The target is large ribosomal subunit protein bL9 from Bacillota.

Target sequence: MKVILLQDVKGSGKKGDIIEAANGFAQNYLIKRGLAKPADAQGMAESAAKKQAADFHRAETLKANAALKKELDGKDVTLTVKTGENGKFFGSITNKEVGDRLSELGYDIDKKKISIPAIKEPGRYSATIRISAEETAKITVIVLAKVG

Starting minibinder sequence: NNSFKELVIFLRMLAELLILMRLYLQSSPSDEPLRKFEALVKIFRSFERRFDRVLKKLSSDDKKEIEDLIEFQKKYKKNFKRLIKIFEKKFRQ

Folding the sequences together gives this model.
Amino acid sequence: MKVILLQDVKGSGKKGDIIEAANGFAQNYLIKRGLAKPADAQGMAESAAKKQAADFHRAETLKANAALKKELDGKDVTLTVKTGENGKFFGSITNKEVGDRLSELGYDIDKKKISIPAIKEPGRYSATIRISAEETAKITVIVLAKVG
Amino acid sequence: NNSFKELVIFLRMLAELLILMRLYLQSSPSDEPLRKFEALVKIFRSFERRFDRVLKKLSSDDKKEIEDLIEFQKKYKKNFKRLIKIFEKKFRQ
């Protein structure tokens, strides 16, 4: 009989696999112990719905990441920072300040995914944003001084 | 079934709405981007209500089978609330 594994079963398969098993083994071991459920019409429909939902989530995440990369790659992001009389910042500009600025522009980006060296003076600086394991975007951070 | 297809359609439309909302958020302040952003908010809330109505009709077991869709909808809802707050701060004054 066909069963859907509810967890990894050594010698039978991995969680989510549909396997053919001898009826006695399936009934008295796999199903009875909660390791599998029958791959009948209802069980197959439930497994298909769960797979379709997972597939949709993955595909839409990839699509959203690609759209985000397209929006961010090559974007100029301007920060205005207060300086002292000597023209130096009271501190440094880091991924935290860049992340706050991106948030103001409507982007929901984890600040830990932003790589930029500490910035202590006005200028143009390259920052890298890790969007996913395989995708990055590069932005230009334009730091302007505001005296006062 | 029809409930699953209906939820997928709503989620795809929500994804497109969020992109448009971000584009209007970055526009120069004027009456047209304001009106268009507010129209998108109304559409988003309408889809959110329809999504919730479909979920209310599902059993707990059915909801478990589509939890990845529910999680994705929660992500969109969080993003939507964030964009509204930013827009109100930027354009309310």
């Amino acid at each position: 009989m066909k069963v859907i594994l509810l967890q990894d079963v050594k010698g039978s398969g991995k969680k989510g696999d549909i396997i053919e098993a001898a009826n006695g083994f399936a009934q008295n071991y796999l199903i009875k112990r909660g390791l599998a459920k029958p791959a009948d019409a209802q069980g197959m429909a439930e497994s298909a719905a769960k797979k379709q939902a997972a597939d949709f989530h993955r595909a839409e995440t990839l699509k959203a990441n690609a759209a985000l990369k397209k929006e961010l790659d090559g974007k100029d992001v301007t920060l205005t920072v207060k300086t002292g009389e000597n023209g130096k910042f009271f501190g440094s500009i880091t991924n935290k300040e860049v992340g706050d600025r991106l948030s103001e522009l409507g982007y929901d980006i984890d600040k830990k995914k932003i790589s930029i060296p500490a910035i202590k003076e006005p200028g143009r600086y390259s920052a890298t944003i890790r969007i996913s394991a395989e995708e990055t975007a590069k932005i230009t951070v334009i730091v302007l001084a505001k005296v006062g | 079934n029809n409930s699953f297809k209906e939820l997928v359609i709503f989620l795809r439309m929500l994804a497109e709405l969020l992109i448009l909302m971000r584009l209007y958020l970055q526009s120069s302040p004027s009456d047209e981007p304001l009106r268009k952003f507010e129209a998108l908010v109304k559409i988003f809330r309408s889809f959110e209500r329809r999504f919730d109505r479909v979920l209310k009709k599902l059993s707990s077991d059915d909801k478990k089978e589509i939890e990845d869709l529910i999680e994705f909808q929660k992500k969109y809802k969080k993003n939507f609330k964030r964009l509204i707050k930013i827009f109100e701060k930027k354009f309310r004054q």

All structures and outcomes here come from computation, and none has been measured in an experiment.

What happens when the starting binder takes L11I and I86P together? Its Leu11, in helix 1, rests against target Phe56, while its Ile86, in helix 3, only grazes target Ser103, Glu104 and Gly106.

Result: Computed binding goes down sharply, and no reliable bound arrangement emerges. Proline may disrupt helix 3, and isoleucine may fit poorly beside Phe56, but their effects cannot be separated. The starting binder remains the working design.

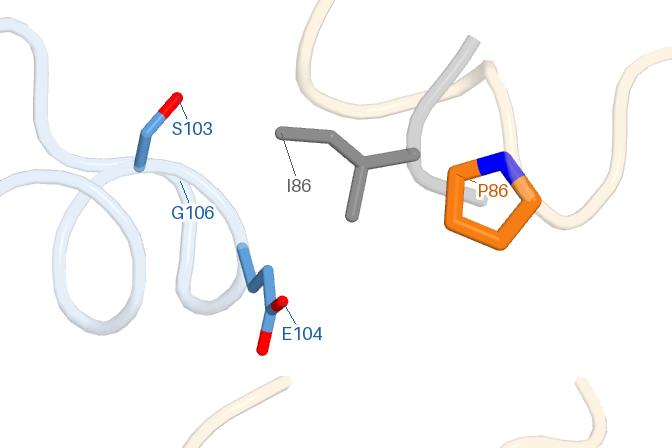
I86P beside target Ser103, Glu104 and Gly106, with the old side chain in gray, the new one in orange and target residues in blue. The close-ups each come from a single predicted structure, whose polar contacts are dashed; the text goes by what most predictions agree on, which may be fewer bonds.

What does F72S do? Binder Phe72, in helix 3, lies against target Phe56, His57 and Glu60.

Result: The substitution is predicted to destabilize the complex severely, leaving the binder's placement uncertain, and is discarded. Serine is probably too small and polar to cover the two target rings.

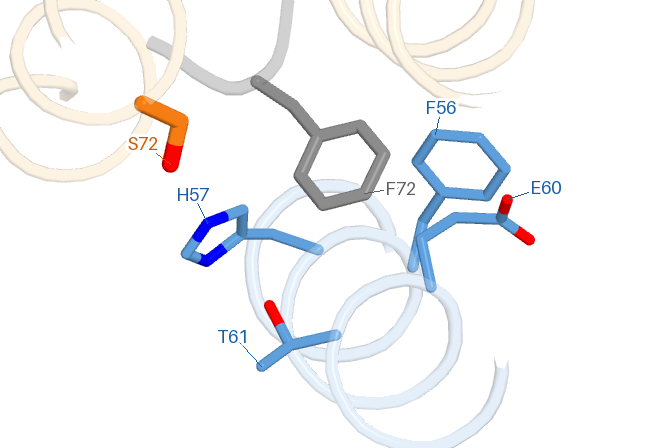
F72S with target Phe56, His57, Glu60 and Thr61.

How does L69K fare? Binder Leu69, in helix 3, also touches target Phe56.

Result: Predicted binding is greatly reduced, so Leu69 stays. There are no dependable new contacts to inspect, but a long, charged lysine is likely a poor match for a spot that suits leucine's shape and nonpolar surface.

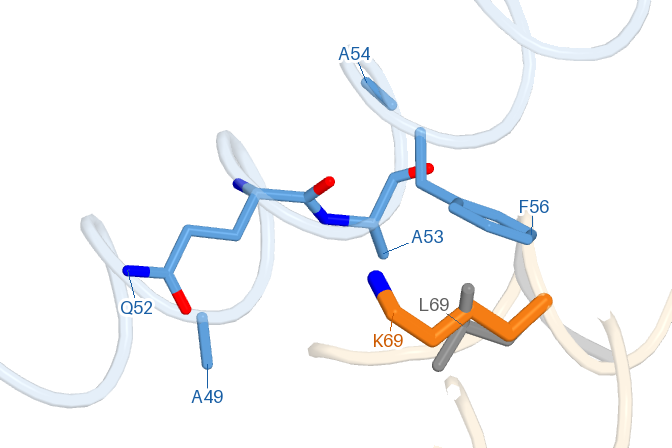
L69K, overlaid on the working design's pose, with target Ala49, Gln52, Ala53, Ala54 and Phe56.

What follows from D68M? Binder Asp68, in helix 3, sits against target His57.

Result: Computed binding goes up, and D68M joins the working design. Met68 keeps the His57 contact and also reaches target Ala53, while binder Glu65 loses its contact with target Glu46. The longer side chain probably helps by covering more of the target helix, and parting the two glutamates may ease some repulsion.

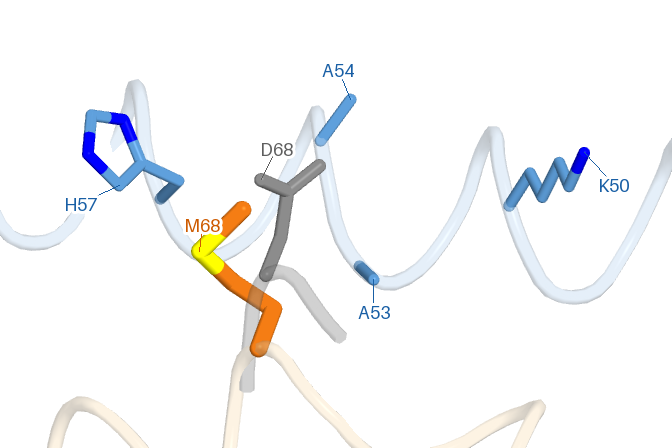
D68M with target Lys50, Ala53, Ala54 and His57.

What is the effect of R22Y? Binder Arg22, in helix 1, forms a salt bridge with target Glu71 and leans on Gly106 and Tyr107 in a target loop.

Result: The modelled interface deteriorates badly, and the binder can no longer be placed with confidence. Tyrosine lacks the positive charge that pairs with Glu71, and its rigid ring may fit poorly against the loop. Arg22 is retained.

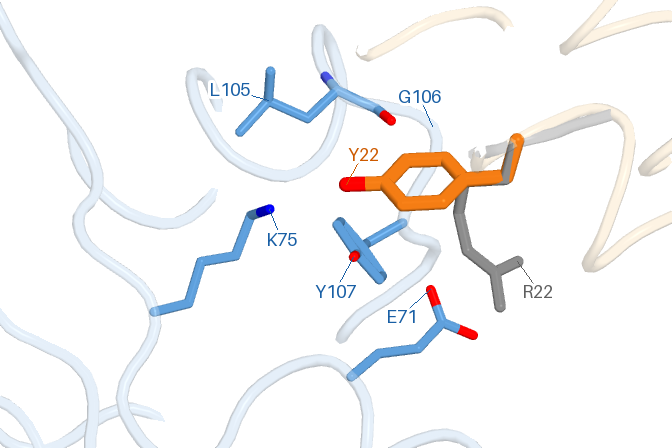
R22Y, overlaid on the working design's pose, with target Glu71, Lys75, Leu105, Gly106 and Tyr107.

What about L11K, which replaces the binder leucine lying against target Phe56?

Result: Predicted binding falls steeply, with no trustworthy model of the complex, and the design is set aside. Lysine probably cannot reproduce leucine's compact, nonpolar fit against the ring.

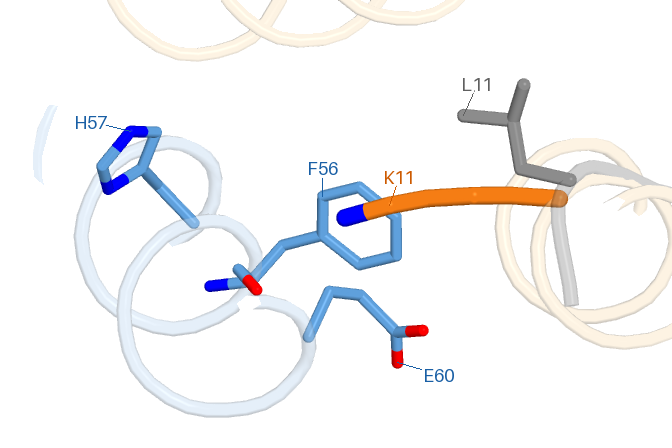
L11K, overlaid on the working design's pose, with target Phe56, His57 and Glu60.

How does L11F compare with the working design? It puts an aromatic ring where binder Leu11 meets target Phe56.

Result: Phenylalanine is predicted to destabilize the complex greatly, and the binding geometry is unresolved. Being hydrophobic is apparently not enough here, as the larger, flat side chain may crowd its neighbours. Leucine stays.

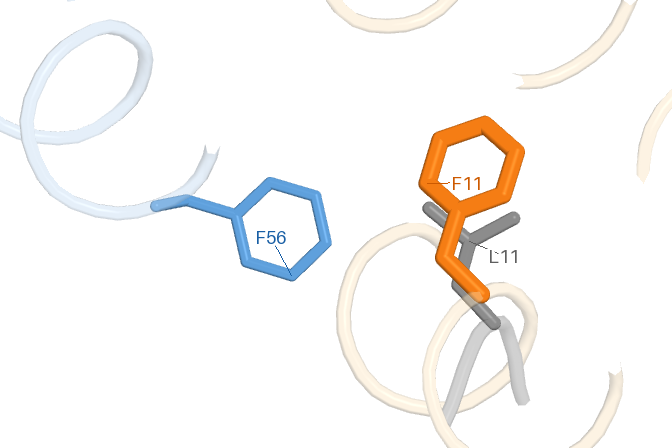
L11F with target Phe56.

What does L11D change? A short, acidic side chain takes the place of binder Leu11 next to target Phe56.

Result: Computed binding is far lower, no convincing arrangement is found, and the substitution is dropped. Burying a carboxylate against a nonpolar ring is generally costly. Taken together, the designs at this position suggest that leucine's size, shape and hydrophobicity all matter.

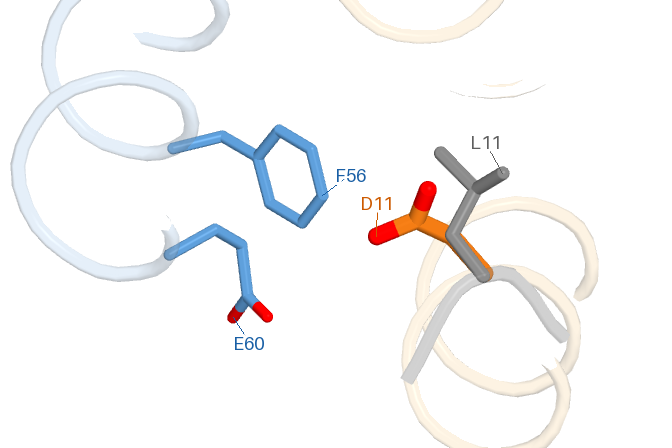
L11D, overlaid on the working design's pose, with target Phe56 and Glu60.

What comes of combining V8M and E65N? In the working design, Val8 in helix 1 touches target Phe56, and Glu65 in helix 3 touches target Ala49.

Result: Predicted binding is improved, and both substitutions are carried forward. Met8 contacts target Gln52 as well as Phe56, and Asn65 lies against target Glu46 and Lys50. Nearby, binder Phe4 trades target Gln52 for Ala49, binder Met68 gains target Ala54, and binder Leu69 gains target Ala53. Methionine's reach and the removal of a negative charge near Glu46 could each help, but neither is tested alone.

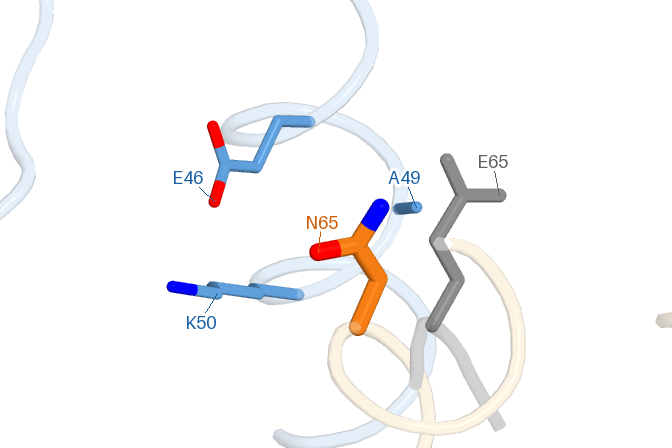
E65N with target Glu46, Ala49 and Lys50.

How do R12D and L69T act together? Binder Arg12, in helix 1, touches target Phe56 and forms a salt bridge with target Glu60, close to the target's positively charged Lys63. Binder Leu69 contacts target Ala53 and Phe56.

Result: The modelled interface deteriorates markedly, and neither substitution is kept. Asp12 pairs with Lys63 but now sits near the like charge of Glu60, while Thr69 touches and hydrogen-bonds to target His57. Both positions lose Phe56, as does binder Phe72, and binder Asn65 loses target Glu46. The new polar contacts seem unable to make up for uncovering Phe56, though each substitution's share is unknown.

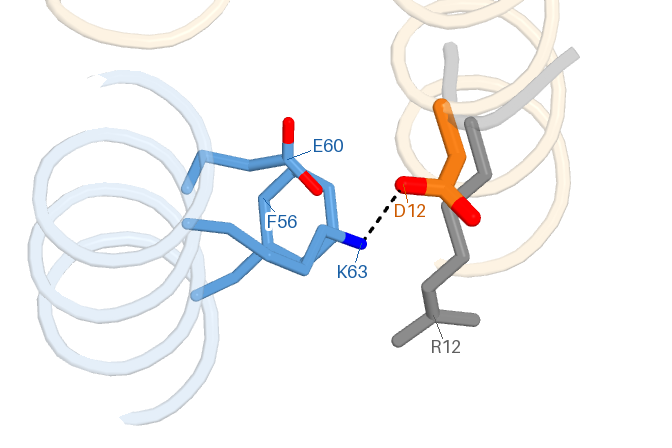
R12D with target Phe56, Glu60 and Lys63.

What happens with N65L plus M68E? Binder Asn65 contacts target Glu46 and Lys50, and binder Met68 spans target Ala53, Ala54 and His57.

Result: Computed binding goes down a long way, with no dependable placement of the binder, so the working design stands. Leucine may be ill suited between two charged target residues, but this design alone cannot show which substitution is responsible.

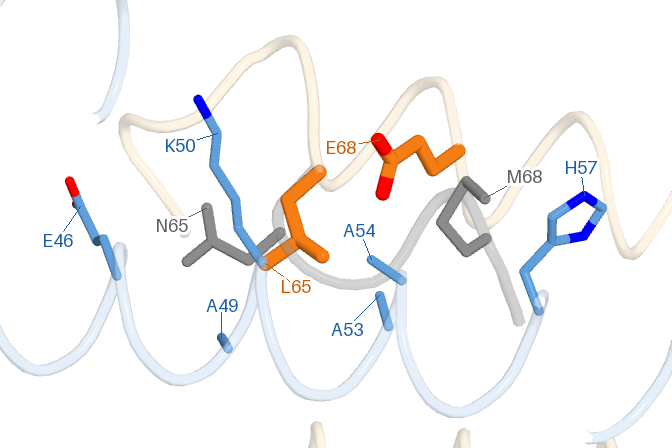
N65L and M68E with target Glu46, Ala49, Lys50, Ala53, Ala54 and His57.

How does F72L fare? It makes binder Phe72, which rests on target Phe56, His57 and Glu60, aliphatic.

Result: The substitution is predicted to stabilize the complex and enters the working design. Leu72 touches the same target residues, so the contacts alone do not explain the gain. Leucine may fit more comfortably than phenylalanine while supplying the nonpolar bulk that serine lacks.

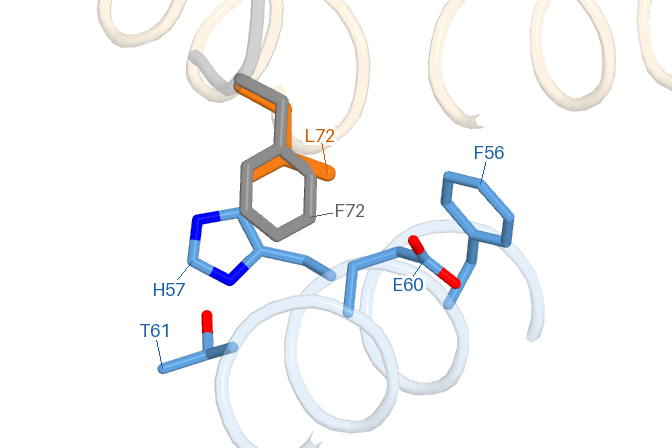
F72L with target Phe56, His57, Glu60 and Thr61.

What does M68E do by itself, replacing the binder methionine that lies across target Ala53, Ala54 and His57?

Result: Predicted binding is essentially unchanged, and Met68 stays. Glu68 still touches both alanines and forms hydrogen bonds with His57. Reach may matter more than charge here, since methionine and glutamate both extend to Ala53 and the original aspartate does not. This casts suspicion on N65L in the earlier pair, although that design also had Phe72 in place of Leu72.

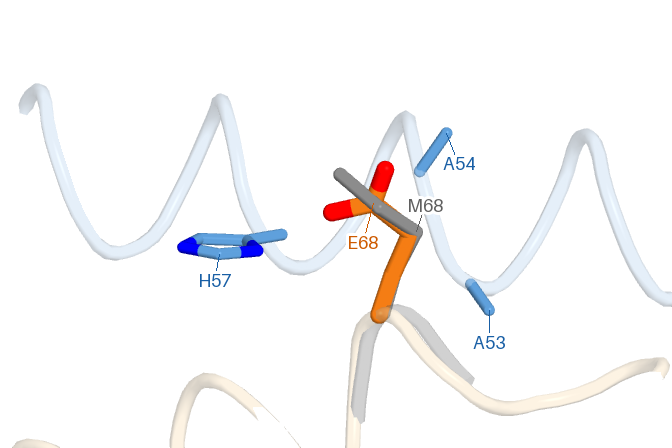
M68E with target Ala53, Ala54 and His57.

What follows from L69I, which swaps binder Leu69 for its isomer at the contact with target Ala53 and Phe56?

Result: Predicted binding is sharply reduced, and Leu69 is retained. The binder shifts on the target, and Ile69 has no consistent contact with it. Binder Asn65 loses target Lys50, and binder Arg82 loses its hydrogen bond to the backbone of target Gly106. Isoleucine, like threonine, branches next to the backbone, which may prevent the fit that leucine achieves.

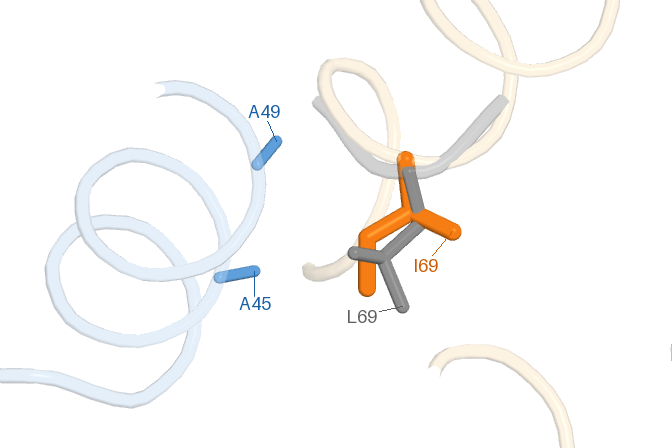
L69I, with the working design overlaid on the variant's pose, beside target Ala45 and Ala49.

What about K5N together with M68E? Binder Lys5, in helix 1, has no lasting contact with the target, while binder Met68 touches target Ala53, Ala54 and His57.

Result: Computed binding stays about level, and neither substitution is adopted. Asn5 only brushes target Gln52, and Glu68 again lies on the alanines and hydrogen-bonds to His57. Because M68E alone behaves similarly, K5N appears to contribute little.

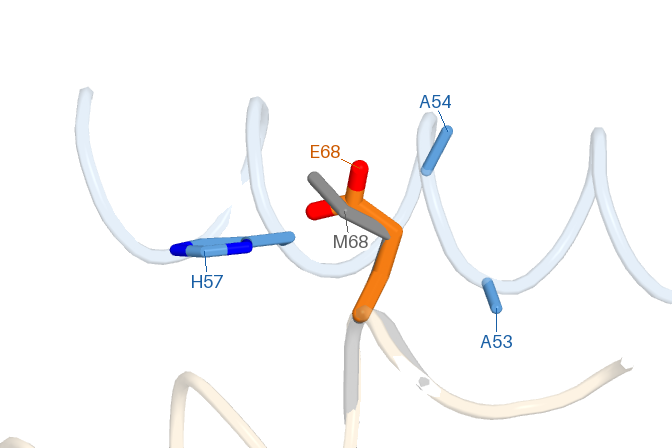
M68E, in the design that also carries K5N, with target Ala53, Ala54 and His57.

Which design comes out best overall? It is the one carrying V8M, E65N, D68M and F72L. Its predicted binding is greatly improved over the starting binder's, and its interface is modelled with confidence.

Final sequence: NNSFKELMIFLRMLAELLILMRLYLQSSPSDEPLRKFEALVKIFRSFERRFDRVLKKLSSDDKKNIEMLIELQKKYKKNFKRLIKIFEKKFRQ

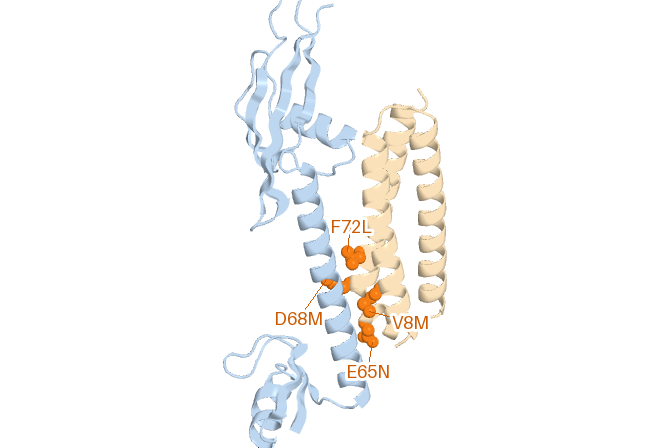
The whole final complex, with the target in pale blue, the binder in pale orange and the side chains that differ from the start as orange spheres.

What does this target want from a binder? The predictions favor a closely fitted, largely nonpolar surface around target Phe56, supplied by binder Met8, Leu11, Leu69 and Leu72 along with Arg12. Leucine does best among the residues tried at binder positions 11, 69 and 72. Binder position 68 appears to need a side chain long enough to span target Ala53, Ala54 and His57, and either methionine or glutamate serves. Binder Met8 and a neutral, polar Asn65 are favored as a pair.

The modelled interface also has charged and polar anchors. Binder Arg12 pairs with target Glu60, and binder Arg22 with target Glu71, though only Arg22 is tested alone. Binder Gln26, Arg82 and Leu83 engage the target loop around Gly106 and Tyr107, but no substitution probes them.

The predictions argue against charge or an aromatic ring at binder position 11, lysine or branching next to the backbone at 69, a small polar residue at 72, and tyrosine in place of Arg22. Aspartate at 12, leucine at 65 and proline at 86 also call for caution, although each appears only alongside another substitution.